The site on this clostridial BFN domain-containing protein posed a mixed chemical problem. A binder had to satisfy the backbone of an exposed strand, cover the side of a neighbouring helix and accommodate an acidic loop.

Target sequence: MIQMVVDKVGLDAESEQAIVLLKDVRGTTMLPIWVGPAEATAIALSIQGMKASRPLTCDLLKEIVDRLEAKVVMVLVTELKEQTYYATLVLGPPGGDNVEVDCRPSDGIALALRADAPIYVSEAVLAEAGVPSDQDSAGPIH

Starting 68-residue minibinder: QSALVRAFAALVMAGDVELFDALIRRYLGDDDDDDDVRVTADGVTFWREGDRSYIQLGNVVVFRRRPQ

In silico complex, binder last:
């Protein structure tokens, strides 16, 4: 498992396409994940430190976890199978063992960001779908 | 927060093509032949590349195919 952070979120203003770009905190590997626009908006608001006027679905999920006195421990992107990414949300209830919940990577990431929980990607997923980062090319170009 | 940052948040929330195009025109103009120009105001960066225009604040990029 390799720890990743959200590097960028790209939203197409015209279509319902969006992409989340994860990056390896210690290397130069990135993982692009196509996501729905609602989930991309949720992730984008979190990384900008902004909130919607009403709670989004992921805000409600965080509140439910909090009201049950549980903890978001981590999100694991475990598998890429037939062009579909699989993720596991790991929750820590009070006084019990961790619980694993199947989720979309986009939902897991949106929740993890709200909880300041780490995001991990399996080495198998990175070997199949990871791309190198071009760190020395164009930063802001004048 | 500046008015431009609030406009960017609105783009993220709603995918407003008219707002997007208005911001691009205001900060980059209507010039189609200057793909090397980047403009930054209040932390928000505007540029064109290929057949797309881009508006970015921090780690969030909103983009759209350039109007013909």
């Amino acid at each position: 498992m390799i720890q990743m952070v959200v590097d960028k979120v790209g939203l197409d203003a015209e279509s319902e396409q969006a992409i989340v770009l994860l990056k390896d905190v210690r290397g130069t590997t990135m993982l692009p994940i196509w996501v729905g626009p609602a989930e991309a908006t949720a992730i984008a608001l979190s990384i900008q430190g902004m909130k919607a006027s009403r709670p989004l679905t992921c805000d409600l999920l965080k509140e439910i976890v909090d009201r049950l006195e549980a903890k978001v421990v981590m999100v694991l992107v475990t598998e890429l199978k037939e062009q579909t990414y699989y993720a596991t949300l790991v929750l820590g209830p009070p006084g019990g063992d961790n619980v694993e919940v199947d989720c979309r990577p986009s939902d897991g990431i949106a929740l993890a960001l709200r909880a300041d929980a780490p995001i991990y990607v399996s080495e198998a997923v990175l070997a199949e779908a990871g791309v190198p980062s071009d760190q020395d090319s164009a930063g802001p170009i004048h | 927060q500046s008015a431009l940052v609030r406009a960017f948040a609105a783009l993220v929330m709603a995918g407003d093509v008219e707002l997007f195009d208005a911001l691009i025109r205001r900060y980059l103009g209507d010039d189609d032949d200057d793909d090397d120009v980047r403009v930054t105001a209040d932390g928000v960066t505007f540029w064109r590349e290929g057949d797309r225009s881009y508006i970015q604040l921090g780690n969030v990029v909103v983009f759209r195919r350039r109007p013909q």

All structures and binding effects described here were computed, not measured. In the starting model, the binder's fourth strand paired with target Val9, Leu11 and Ala13, while its first helix lay against target Thr41 and Leu45. Each candidate carried substitutions in the binder and was compared with the baseline, the best design so far.

The first candidate, p.Arg38Lys, changed a binder loop residue with no steady target contact. It did not alter predicted affinity. Lysine kept the positive charge and likewise stayed off the interface, and the baseline stood.

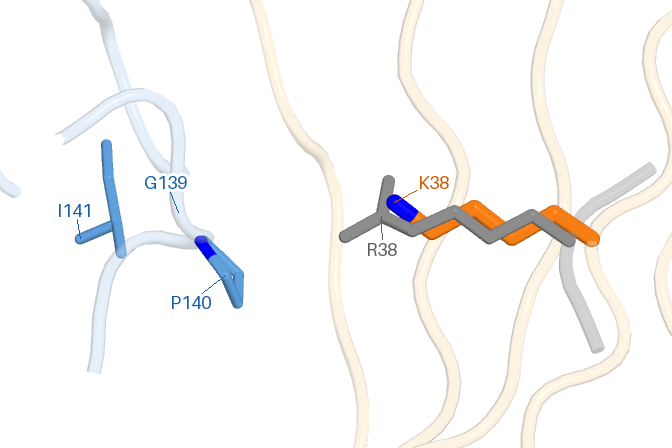
The p.Arg38Lys site with target Gly139, Pro140 and Ile141; close-ups show old side chains in gray, new ones in orange and target residues in blue. Here and below, any dashes link polar atoms that lie close in one sampled model; the text counts only contacts that most of the models share.

In p.Phe63Glu, the outgoing fourth-strand ring had covered target Gly10, Leu11 and Asp12. The predicted interaction weakened greatly, and no reliable binding arrangement emerged. Glutamate probably removed nonpolar cover from the paired strands while bringing negative charge near target Asp12.

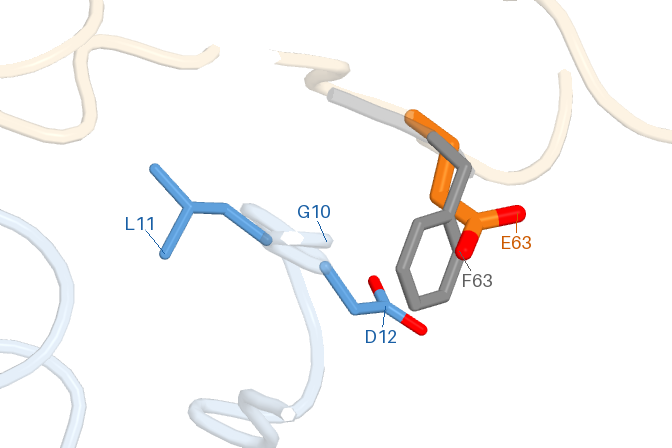
The p.Phe63Glu site with target Gly10, Leu11 and Asp12.

The pair p.Gly15Ala/p.Val62Ala changed a loop glycine that grazed target Ala13 and a strand valine that rested on it. Predicted binding worsened sharply. Binder Ala15 reached target Glu16, but Ala62 only brushed target Leu11. Lost nonpolar bulk on the strand was a plausible cause, though neither substitution was isolated.

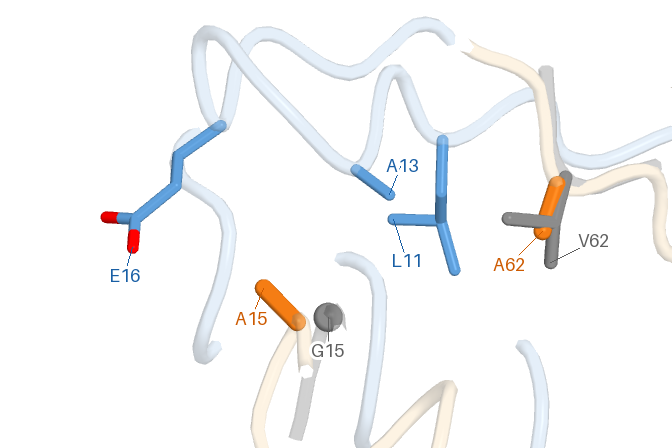
The p.Gly15Ala/p.Val62Ala sites with target Leu11, Ala13 and Glu16.

Next came p.Asn59Val/p.Phe63Trp. Binder Asn59, in the loop before the fourth strand, had hydrogen-bonded to the backbone of target Asp7, and Phe63 had covered the target strand. Computed affinity fell. Tryptophan kept the ring's contacts, whereas valine traded the Asp7 hydrogen bond for contact with target Lys8 and Ile47. Either that trade or the larger ring could have been responsible.

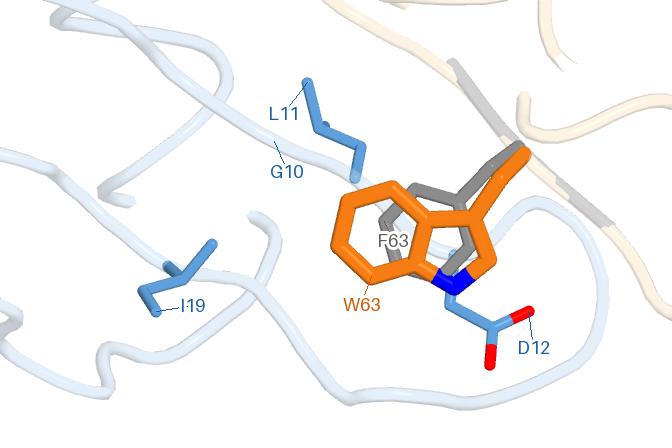
The p.Phe63Trp site with target Gly10, Leu11, Asp12 and Ile19.

The candidate p.Phe8Ile altered a first-helix residue with no lasting target contact. Modelled binding was diminished. Isoleucine made no contact either, leaving the loss unexplained at the interface; the ring may have supported the binder's own fold.

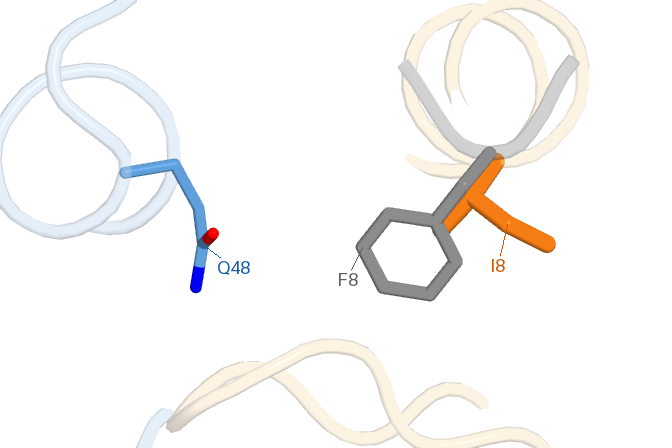
The p.Phe8Ile site with target Gln48.

In p.Val60Ala/p.Val61Leu, the first valine had nestled against target Ala44, Ile47 and Gln48, and the second had paired through its backbone with target Val9 and Leu11. The combination decreased predicted affinity. Leucine kept the pairing and reached target Lys8, Gly10 and Ile141, but alanine lost Ile47. Both replacements favor strands less than valine does, which may also have mattered.

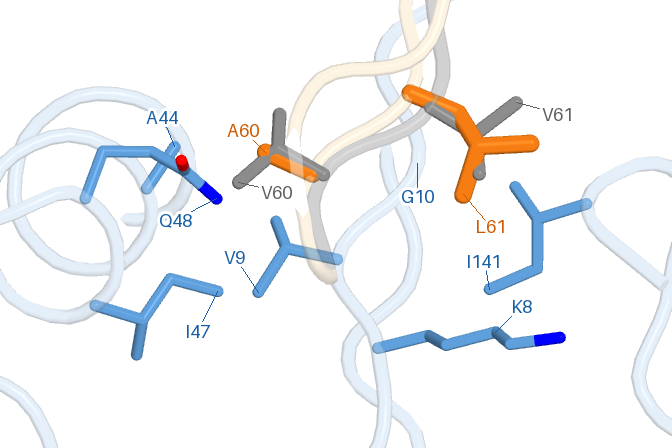
The p.Val60Ala/p.Val61Leu sites with target Lys8, Val9, Gly10, Ala44, Ile47, Gln48 and Ile141.

With p.Phe20Asp, a second-helix ring that leaned on target Ala13 became a small acid. The modelled interaction was far weaker, and the binder had no dependable placement. Charge at this nonpolar contact likely disturbed the interface, the binder's core or both.

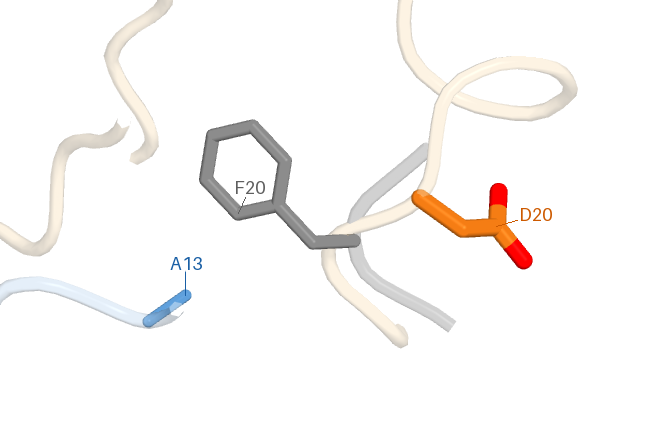
The p.Phe20Asp variant laid onto the baseline's pose, with target Ala13.

The substitution p.Leu57Arg replaced a third-strand leucine that touched target Gln48 and hydrogen-bonded to it through its backbone. Predicted binding held. Arginine retained that bond and exchanged nonpolar contact for side-chain hydrogen bonding to the same glutamine, apparently an even trade. Leucine stayed.

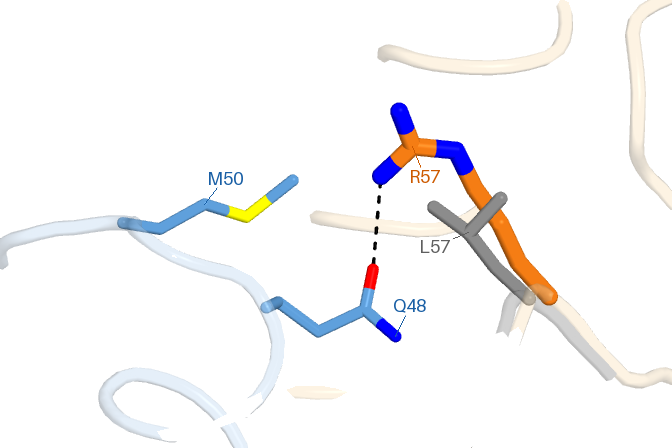
The p.Leu57Arg site with target Gln48 and Met50.

In p.Met13Asn/p.Val17Ile, the first-helix methionine had lain against target Leu45 and Ala52, and the second-helix valine against target Glu14. Expected affinity fell. Asparagine added hydrogen bonds to the backbone of target Lys51 and Ser53, and isoleucine added contact with target Ala13. These gains may not have repaid the cost of stripping water from an amide beside leucine, though the isoleucine could also have contributed.

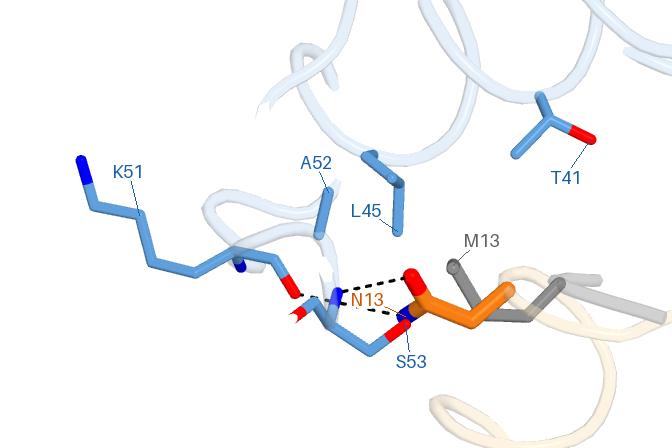
The p.Met13Asn site with target Thr41, Leu45, Lys51, Ala52 and Ser53.

The candidate p.Gly15Pro changed the loop glycine that skimmed target Ala13. Predicted binding was enhanced, and this became the baseline. Proline only grazed target Asp12, Ala13 and Ser15, but binder Asp16 gained a backbone hydrogen bond with target Ala13. A less flexible loop was the likely benefit.

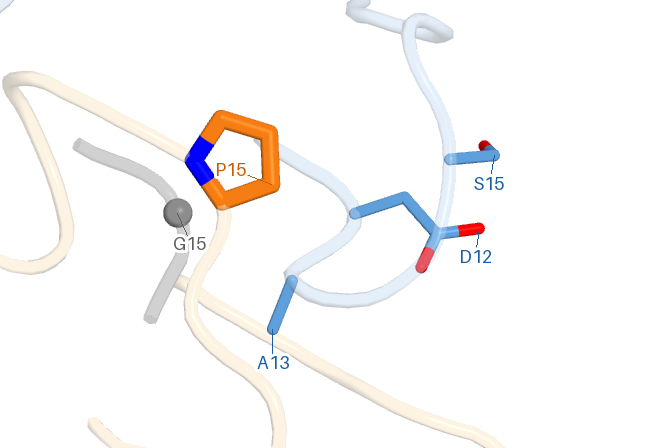
The p.Gly15Pro site with target Asp12, Ala13 and Ser15.

Then p.Arg52Tyr/p.Asn59Arg changed a third-strand arginine with no steady contact and the asparagine bonded to target Asp7. The pair increased predicted affinity, and both were carried forward. Binder Tyr52 met target His142, while Arg59 hydrogen-bonded to the backbone of target Val6 and lay along Asp7 and Ile47. Either could have helped by widening the interface.

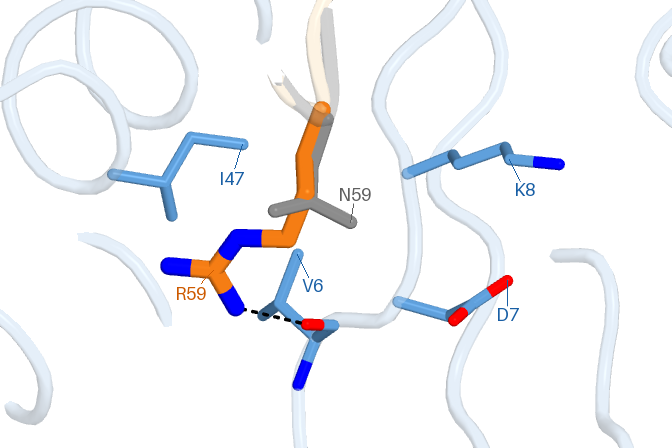
The p.Asn59Arg site with target Val6, Asp7, Lys8 and Ile47.

In p.Asp16Tyr, the outgoing loop residue had shared a backbone hydrogen bond with target Ala13. The computed interaction weakened. Tyrosine lost that bond and found no steady contact, suggesting that aspartate had helped shape the loop.

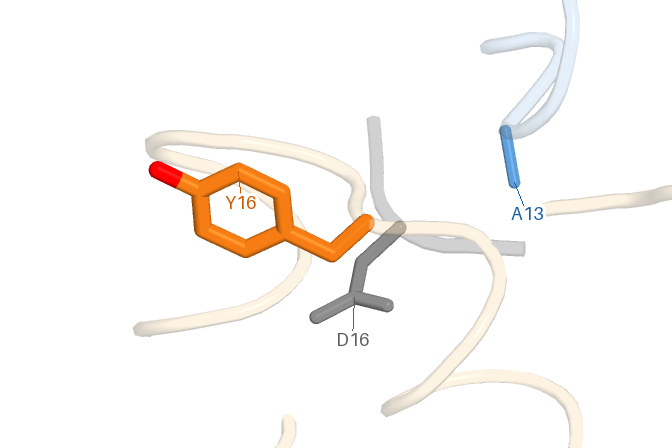
The p.Asp16Tyr site with target Ala13.

The substitution p.Ala9Glu lengthened a first-helix residue that lay just within reach of target Met50. Modelled binding held. Glutamate made fuller contact with the methionine, perhaps leaving its charge in water, but was not retained.

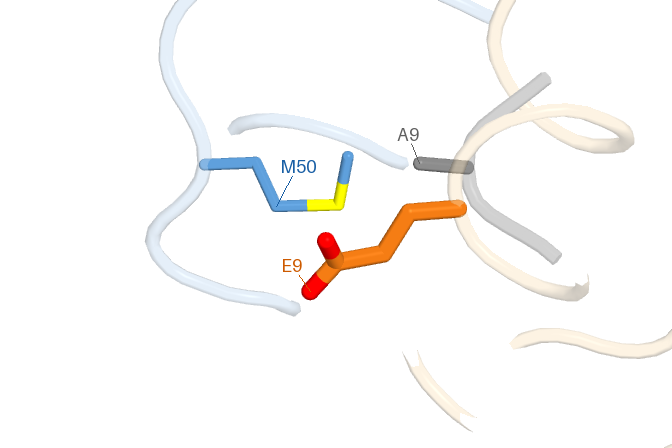
The p.Ala9Glu site with target Met50.

The candidate p.Phe46Leu altered a second-strand residue away from the interface. Predicted affinity held steady, and the baseline stood. Leucine also made no contact and was presumably nonpolar enough to stand in for the ring.

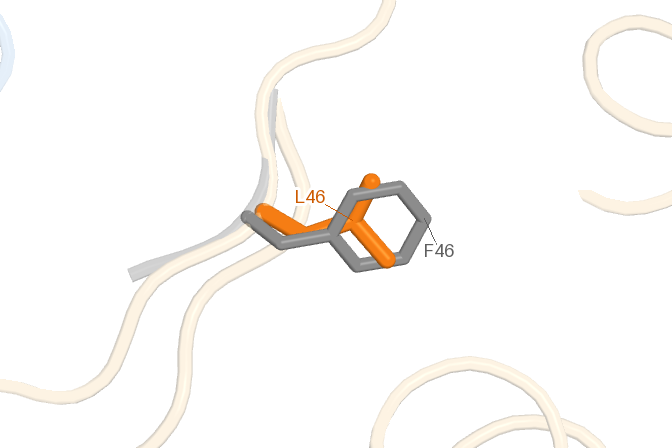
The p.Phe46Leu site, with no target residue close enough to be drawn.

In p.Ala14Arg/p.Arg59Asn, the loop alanine had no steady contact, and the arginine had reached target Val6, Asp7 and Ile47. Expected binding was essentially unaffected, so neither was kept. Binder Arg14 found no partner, and Asn59 recovered its bond to target Asp7. Arginine at 59 thus seemed dispensable, hinting that Tyr52 had mattered in the earlier gain.

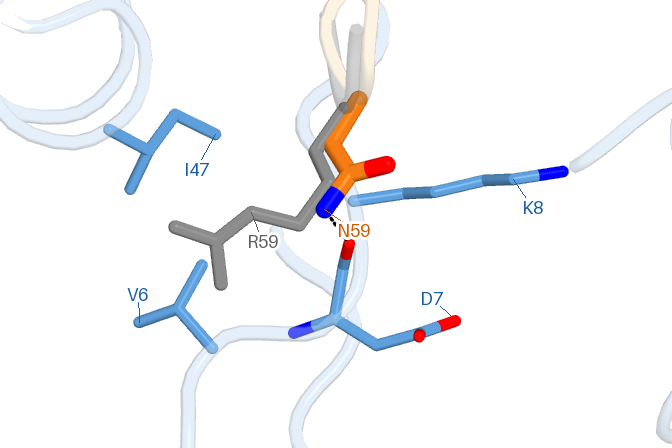
The p.Arg59Asn site with target Val6, Asp7, Lys8 and Ile47.

The substitution p.Ser53Glu changed a third-strand serine with no lasting target contact. It increased predicted affinity and joined the baseline. Glutamate itself stayed off the target, but binder Tyr52 and Phe63 now touched target Pro140, and binder Tyr54 hydrogen-bonded to that proline's backbone. The effect appeared indirect, perhaps through the seating of the strand against the target's tail.

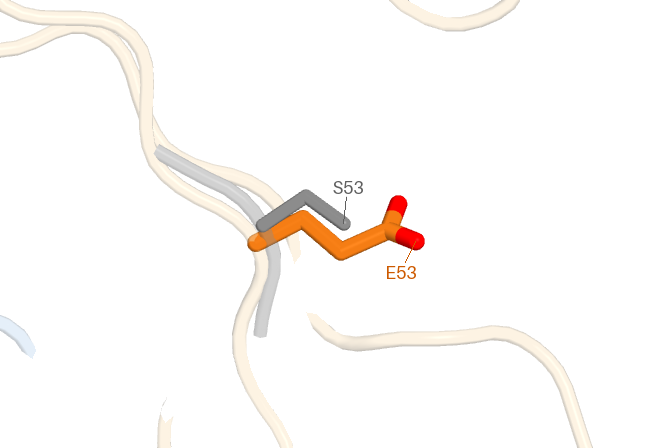
The p.Ser53Glu site, with no target residue close enough to be drawn.

In p.Arg59Ile, the outgoing arginine had hydrogen-bonded to the backbone of target Val6. The predicted interaction weakened. Isoleucine touched target Val6, Asp7, Lys8 and Ile47 but could not form that bond, and the binder's tyrosines lost target Pro140. Together with the earlier valine, this suggested that a branched nonpolar side chain suited this loop poorly.

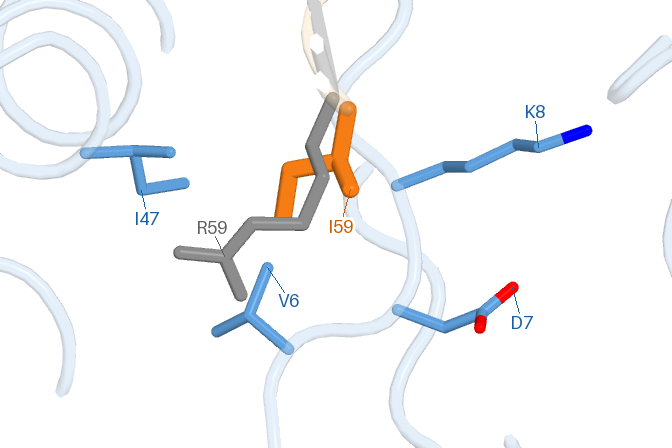
The p.Arg59Ile site with target Val6, Asp7, Lys8 and Ile47.

The pair p.Pro15Ala/p.Arg59Asn replaced the proline skimming target Asp12 through Ser15 and the arginine bonded to target Val6. Computed binding held, and the baseline was unchanged. Binder Ala15 rested on target Ala13, and Asn59 again bonded to the backbone of target Asp7. Alanine, also less flexible than glycine, appeared acceptable, pointing to p.Val62Ala as the likelier source of their earlier joint loss.

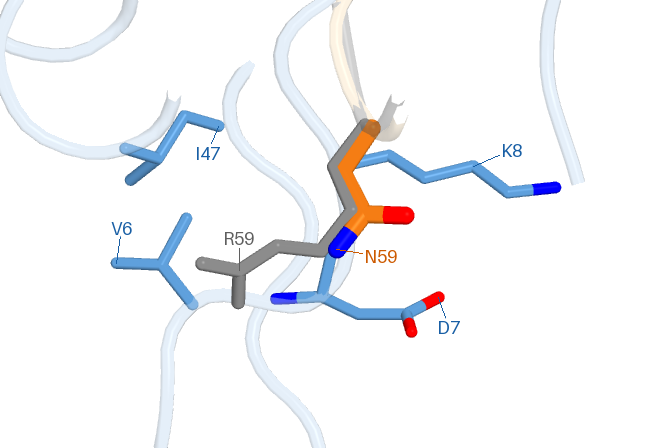
The p.Arg59Asn site with target Val6, Asp7, Lys8 and Ile47.

The best design overall carried p.Gly15Pro/p.Arg52Tyr/p.Ser53Glu/p.Asn59Arg. It was predicted to bind far better than the starting design, with a confidently modelled interface.

Final sequence: QSALVRAFAALVMAPDVELFDALIRRYLGDDDDDDDVRVTADGVTFWREGDYEYIQLGRVVVFRRRPQ

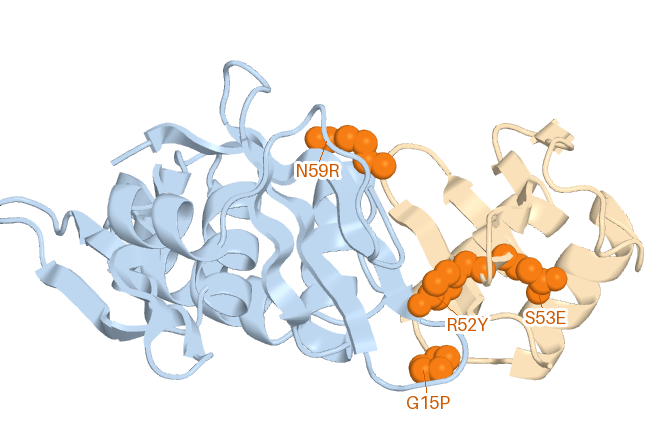
The final complex, with the target in pale blue, the binder in pale orange and side chains that differ from the start as orange spheres.

The predictions favored a binder strand paired with target Val9, Leu11 and Ala13, bearing valines at 60 to 62 and phenylalanine at 63, with binder Arg64 forming a salt bridge to target Glu14. Nonpolar binder Met13 and Phe20 covered target Leu45 and Ala13, and the loop between them did best with aspartate at 16 and proline, or possibly alanine, at 15. Binder position 59 favored a side chain able to hydrogen-bond to the target backbone, either arginine or asparagine. Tyrosines at 52 and 54, flanking Glu53, extended the interface to target Pro140.

The changes to avoid in the binder were acids at 20 or 63, isoleucine at 8 or 59, tyrosine at 16 and, on the evidence of paired substitutions only, smaller side chains at 60 or 62. Added contacts alone did not reliably improve predicted binding.